Molecular recognition of ribosome-binding factor A by a minibinder

The target is ribosome-binding factor A from Actinomycetota.

Target sequence: MRRVNESVRQVLAEALPELKDPRIGLVTVTGVQTTPDLRHATVYVSVLGSARKRKASLQGLTAAHGLLQSRLARELRMKRTPQLTFEYDPSVERGVRMTHLIDELAPDDE

Starting binder sequence: NEEEEEEEEAEETIKQLKSIQKLFDKPYEKLKKKNAKGRKKLREYFVYIASIVLLLINQFLKKEKDEEKRKEVKKIRANLKKQLKDIKEILAQQ

Structure prediction before any mutation:
Amino acid sequence: MRRVNESVRQVLAEALPELKDPRIGLVTVTGVQTTPDLRHATVYVSVLGSARKRKASLQGLTAAHGLLQSRLARELRMKRTPQLTFEYDPSVERGVRMTHLIDELAPDDE
Amino acid sequence: NEEEEEEEEAEETIKQLKSIQKLFDKPYEKLKKKNAKGRKKLREYFVYIASIVLLLINQFLKKEKDEEKRKEVKKIRANLKKQLKDIKEILAQQ
């Protein structure tokens, strides 16, 4: 499963910057979760920009579904190409992971 | 007014990048100390998040043409690259 997730991530990481839809702003793939039966994959994306641009970017990625599905099918050479759903990953943008990192680094001079 | 929206988006993005950069400073100072036991996974996490932010910065610089905005973002990129390099070097010694 983890090798499938990484393969999907790599294909999409190369494909997303090539999309010409002006709704799509600054996006990167942060993770992929594929179901064990390989029918579905949730693609987590980090987006910079306003909330308006974030929403537009997710809309553009969803509108590009067919193109991304075709690219994935061609490059993965699997029996089944998972159906893609895009979800926003806020943890990088909002610094949630950095806040958690700071909390774990609380003074331990001892 | 699409030009105004693009200008506002770029400025908001730069504000976000500055805020993210500021959040990296404390973890960086703590993680660059080599005597901190049990910090390998935290250093790996730092490298992971910093790498994602650098990818987003590079995408901004591919699209942005305003030299003043590019200069601001390049300063952020340079600082983050330095922090990333320092933490990666510590990880390589472990």

All structures and effects described here come from computation rather than experiment.

The first mutant combines P27N and K63R. In the binder's first helix, Pro27 rests against target Met98, Leu101 and Ile102; in its second, Lys63 hydrogen-bonds to the backbone of target Ile24 and Gly25. This mutant should bind far more avidly than the starting design, and it becomes the incumbent. Asn27 stays against Met98 and adds hydrogen bonds to Thr99, while Arg63 bonds to Gly25 and lies along target Leu26. Replacing a helix-straining proline with a hydrogen-bonding residue plausibly helps, but the two mutations share the result.

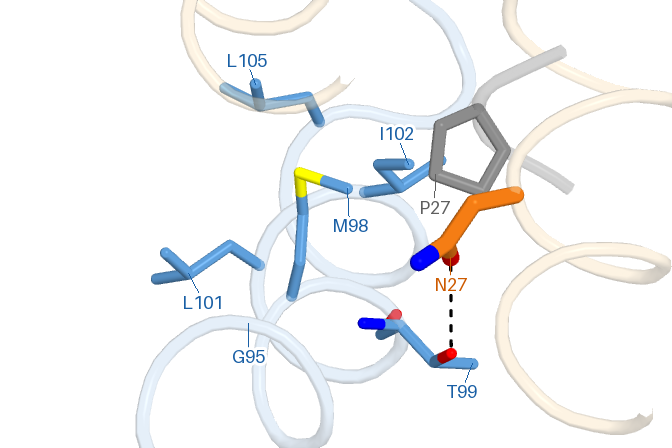
Close-up of P27N, with the old side chain gray, the new one orange and target residues including Met98, Thr99 and Ile102 blue. Dashes in these pictures mark polar contacts in a single prediction; the description keeps to bonds found in a majority of the models.

K30Q alters binder Lys30, which forms a salt bridge with target Asp103. The model predicts parity in affinity, and the incumbent stays. Gln30 only grazes target Thr99, so the bridge seems dispensable, perhaps because water competes well for such charges.

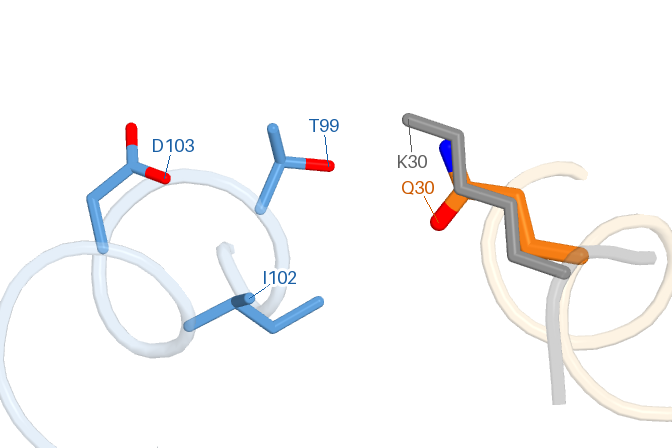
K30Q with target Thr99, Ile102 and Asp103.

A36S changes a binder loop residue that brushes target Asp108, and R39L replaces a second-helix arginine salt-bridged to that aspartate. In this model, the pair appears to leave the binder better at binding, and both mutations are carried forward. Ser36 has no lasting contact, whereas Leu39 settles against target Ile102 and Ala106. Covering this nonpolar helical surface may be worth more than the charge pair.

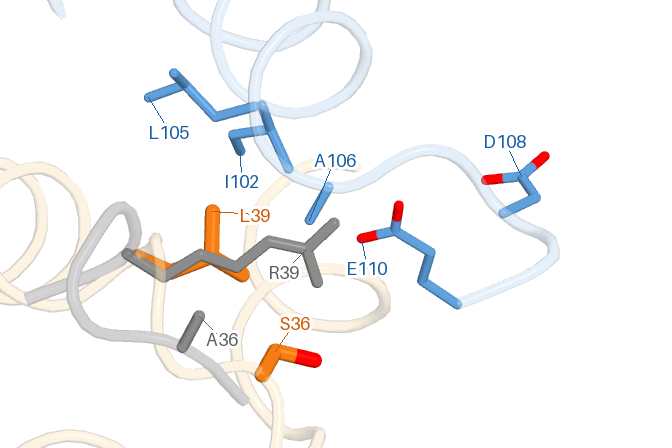
R39L and A36S with target Ile102, Ala106 and Asp108.

L56F and Q59E lie in the second helix, where Leu56 nestles among target Leu26, Val27, Thr28 and Leu48 and Gln59 hydrogen-bonds to the Val27 backbone. The modelled binder ends up binding much worse, and neither is kept. Phe56 reaches further, to target Ser46 and Val47, but binder Val53 leaves target Val92, and Glu59 merely leans on Leu26. The ring may be too bulky, or the carboxylate ill-suited to a nonpolar neighbor.

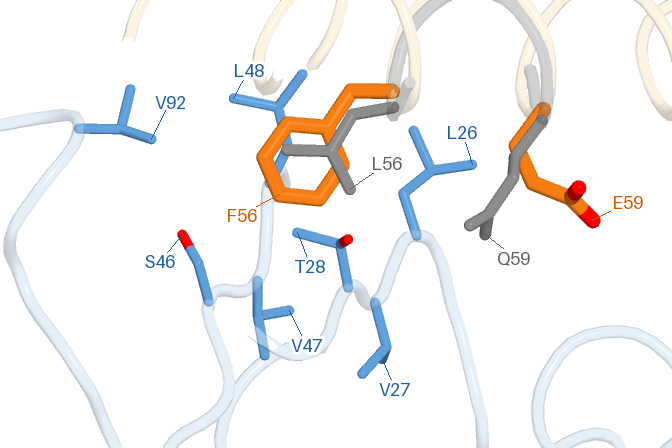
L56F and Q59E with target Leu26, Val27, Thr28 and Leu48.

N1S changes the binder's terminal residue, which makes no stable contact, and R63K replaces the arginine bonded to the backbone of target Ile24 and Gly25. The pair is expected to leave the complex about as strong, so the incumbent stands. Ser1 remains free, and Lys63 only skims the target loop. Arginine thus seems unnecessary here, which points indirectly to P27N for the first mutant's gain.

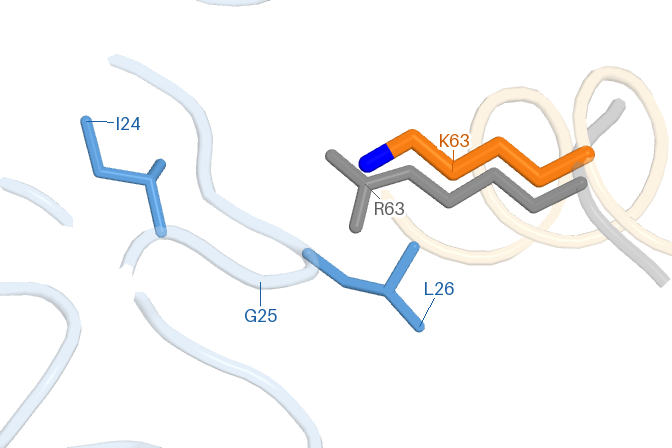
R63K with target Ile24, Gly25 and Leu26.

E9A accompanies the same R63K substitution. Binder Glu9, in the first helix, hydrogen-bonds to the backbone and side chain of target Ser50 and lies against Lys53. This mutant should bind far less avidly than the incumbent and is discarded. Ala9 has no steady partner, and Lys63 again skims the loop. Since R63K was tolerated in the previous mutant, losing the Ser50 anchor is the likely cause.

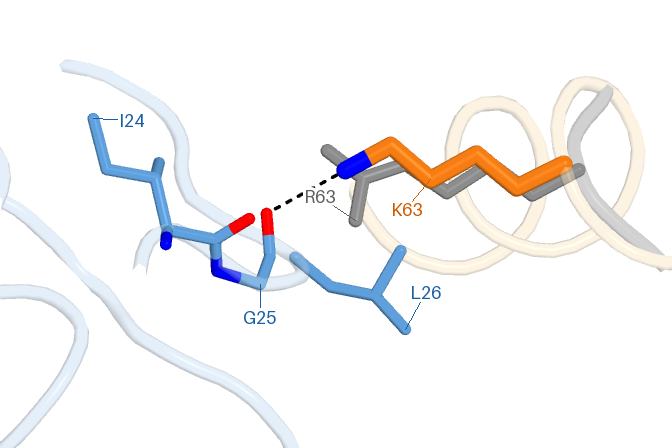
R63K beside the target loop of Ile24, Gly25 and Leu26.

I49A shortens binder Ile49, which sits against Ser91, Val92 and Gly95 on a target helix, while R63D reverses the charge beside target Ile24 and Gly25. The prediction is a large loss in affinity, and both are dropped. Ala49 hardly reaches Val92, Asp63 disengages, and the distant Glu9 anchor loosens. A packing gap and an acid that cannot donate hydrogen bonds could each contribute.

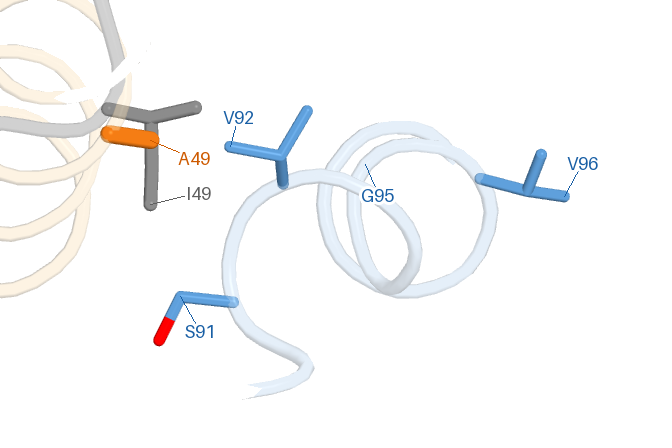
I49A with target Ser91, Val92, Gly95 and Val96.

Y45F, I49Y and L55E all fall in the second helix. Tyr45 contacts target Gly95 and Met98, Ile49 covers Ser91, Val92 and Gly95, and Leu55 grazes Thr28. In this model, they appear to leave the binder worse at binding, and the incumbent remains. Glu55 gains a hydrogen bond to Thr28, but Phe45 loses Gly95, Tyr49 loses Val92, and binder Asn27 gives up its bonds to the target backbone. The larger residue at 49 may displace the target helix, though it is not tested alone.

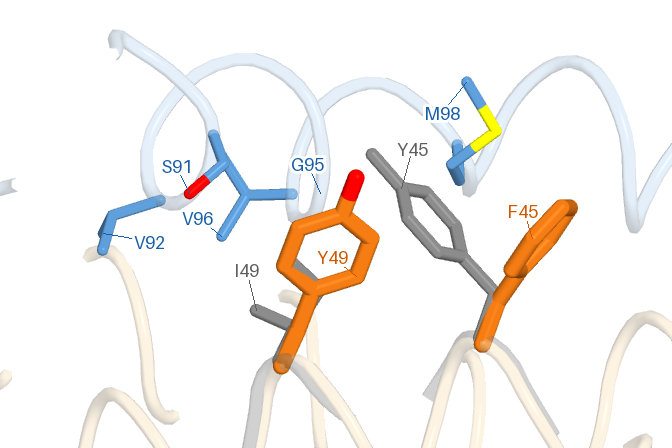
I49Y and Y45F with target Ser91, Val92, Gly95 and Met98.

The next mutant carries I20R, F46I and L56Y. Binder Ile20 lightly touches target Leu48, Val92 and Val96, Phe46 just reaches Met98, and Leu56 fills the patch around Leu26 and Leu48. The binder ends up with far worse predicted binding, and all three are rejected. No reliable bound arrangement emerges, so contacts cannot explain the result. A charge among nonpolar residues and another ring at 56 are both plausible liabilities.

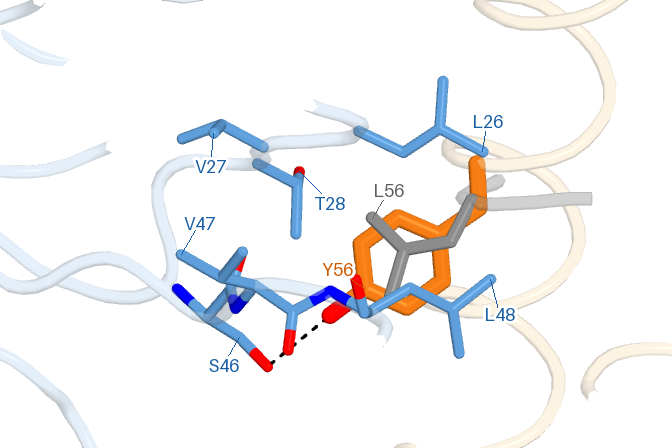
L56Y with target Leu26, Val27, Thr28 and Leu48.

I49R alone replaces the isoleucine lying over target Ser91, Val92 and Gly95. It is expected to weaken the complex and is not adopted. Arg49 hydrogen-bonds to the backbone of Ser91 and Val92, yet binder Phe24 leaves target Val96, and binder Asn27 loses its bonds to the Val96 and Thr99 backbone. The new bonds apparently fail to repay the loss of a compact nonpolar fit and the disturbance along the helix.

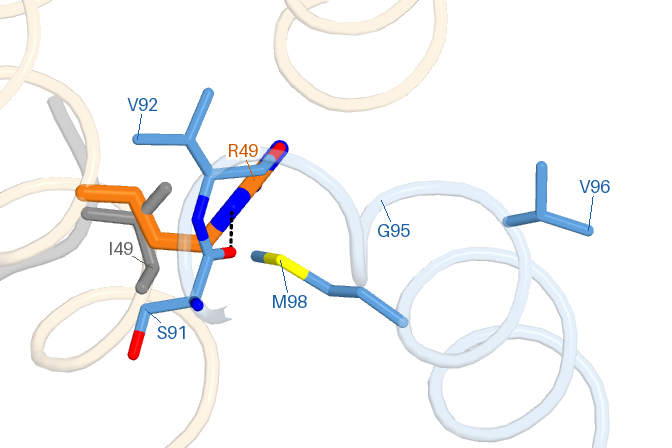
I49R with target Ser91, Val92, Gly95 and Met98.

T13V, at a first-helix threonine touching target Leu48, is next paired with I49R at the Val92 contact. This binder should bind less avidly than the incumbent, which stays. Val13 extends its contact to target Leu26, but Arg49 brings the same losses at binder positions 24 and 27. Whatever the valine offers, it does not offset the arginine.

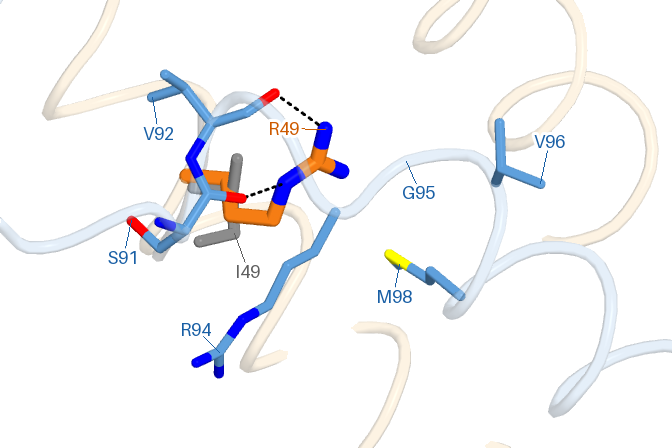
I49R with target Ser91, Val92, Arg94 and Gly95.

F24Q changes the first-helix phenylalanine that lies against target Val96. The binder is predicted to gain affinity, and this mutant becomes the incumbent. Gln24 touches the same valine, so the contacts offer no explanation. A flexible polar side chain may simply fit this spot more comfortably than a ring.

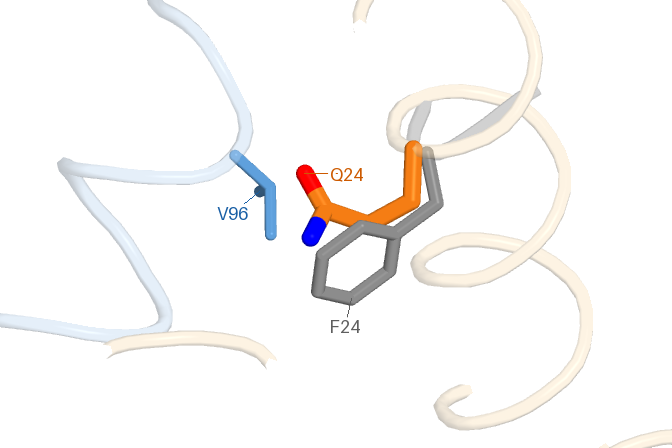
F24Q with target Val96.

N27L replaces the binder asparagine bonded to target Val96 and Thr99, together with I49R over Val92. In this model, the pair appears to leave the binder much worse at binding, and it is set aside. Leu27 still touches target Met98 and Ile102 but cannot hydrogen-bond through its side chain, and binder Gln24 and Lys30 lose contacts. The drop exceeds that of I49R alone on the earlier incumbent, suggesting that the amide at 27 matters.

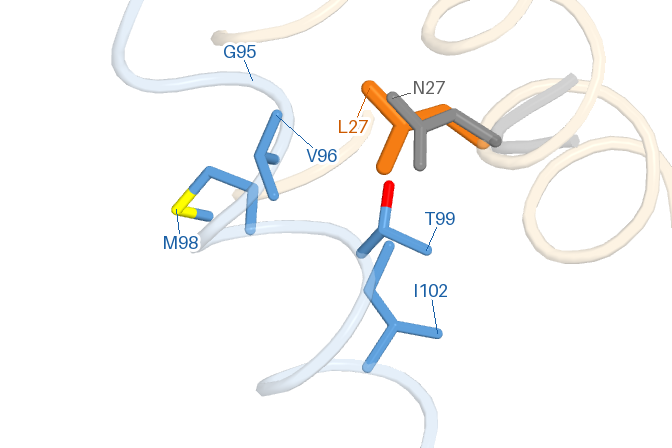
N27L with target Val96, Met98, Thr99 and Ile102.

Q16A removes a first-helix glutamine bonded to the backbone of target Gly49, while L55E replaces a leucine now resting on target Thr28. The modelled binder ends up binding far worse, and the incumbent is retained. Glu55 keeps the Thr28 contact, but Ala16 only brushes target Leu48, and binder Glu9 and Glu12 release target Ser50. Gln16 may brace this whole loop contact, although its effect is not isolated.

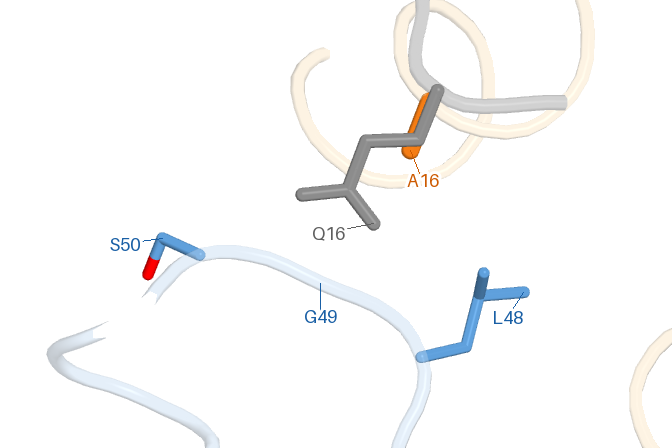
Q16A with target Leu48, Gly49 and Ser50.

T13V, L55D and Q59L change binder residues that respectively touch target Leu48, touch Thr28 and hydrogen-bond to the Val27 backbone. Together they are expected to strengthen the complex, and all three pass into the incumbent. Val13 and Leu59 both meet target Leu26, Asp55 stays on Thr28, and binder Tyr48 regains a hydrogen bond to the backbone of target Thr30. Fuller nonpolar cover of Leu26 is a reasonable explanation, but no single mutation can claim the gain.

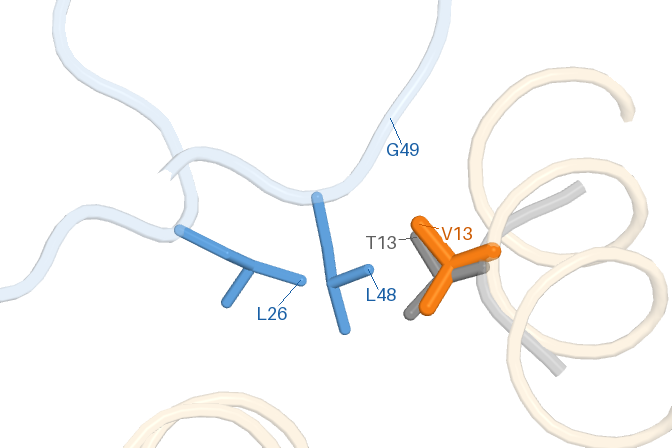
T13V with target Leu26, Leu48 and Gly49.

K26E, I49R and L59Q replace a binder lysine grazing target Thr99, the isoleucine over Val92 and the leucine on Leu26. This mutant should bind less avidly than the incumbent and is not kept. Glu26 forms a salt bridge with target Arg97, Gln59 restores the Val27 bond, and Arg49 bonds to Ser91. However, binder Leu23 and Gln24 leave target Val96, and Asn27 loses a bond to Thr99, resembling the disruption seen with I49R alone.

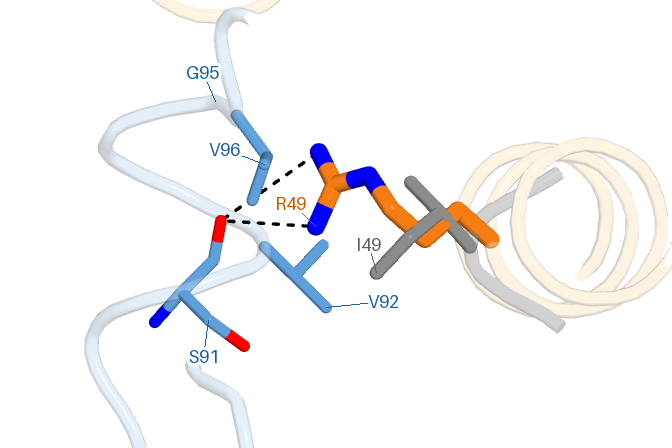
I49R with target Ser91, Val92, Gly95 and Val96.

Y48F removes the hydroxyl from the binder tyrosine bonded to the backbone of target Thr30, alongside I49R at the Val92 contact. A large loss in affinity is predicted, and the incumbent stands. Phe48 lies against target Arg9 and Thr30 without the hydrogen bond, and Arg49 shifts to Met98. The missing hydroxyl may add to the arginine's cost, though the different background limits comparison with I49R alone.

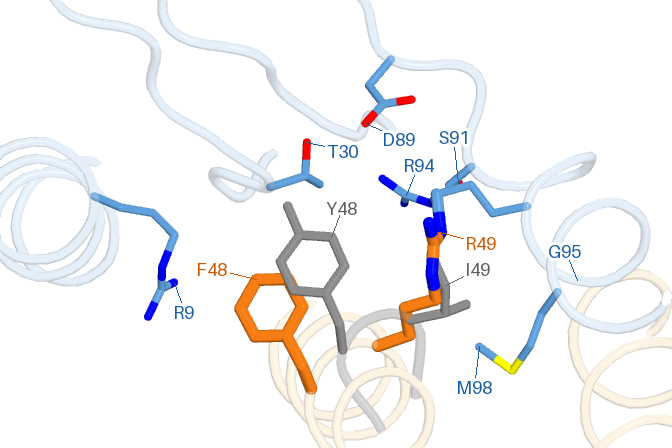
I49R and Y48F with target Arg9, Thr30, Ser91 and Met98.

The best design overall carries T13V, F24Q, P27N, A36S, R39L, L55D, Q59L and K63R. It is predicted to bind far better than the starting design, with a confidently modelled interface.

Final binder sequence: NEEEEEEEEAEEVIKQLKSIQKLQDKNYEKLKKKNSKGLKKLREYFVYIASIVLDLINLFLKREKDEEKRKEVKKIRANLKKQLKDIKEILAQQ

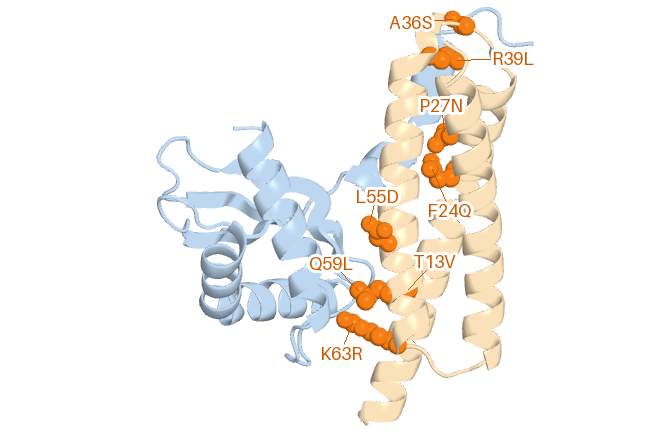
The final complex, with the target pale blue, the binder pale orange and side chains that differ from the start as orange spheres.

The predictions favor aliphatic side chains over the target's nonpolar patches. Binder Val13, Leu17, Leu56, Leu59 and Phe60 cover the region of target Leu26 and Leu48, and both mutants with a ring at 56 fare badly, though with other changes present. Binder Leu39 and Leu42 cover the helical surface around target Ile102. Position 49 favors isoleucine against target Val92: arginine lowers predicted affinity on its own, and mutants carrying alanine or tyrosine also lose.

The favored polar anchors are binder Glu9 at target Ser50 and Asn27 at Val96 and Thr99, with less direct support for Gln16 at Gly49 and Tyr48 at Thr30. Glutamine is preferred to phenylalanine at binder position 24, whereas the salt bridge at 30 and the choice of arginine over lysine at 63 seem to matter little. The changes to avoid, by these predictions, are trimming the anchors and adding bulk or charge where compact nonpolar residues already fit, even when doing so creates new hydrogen bonds.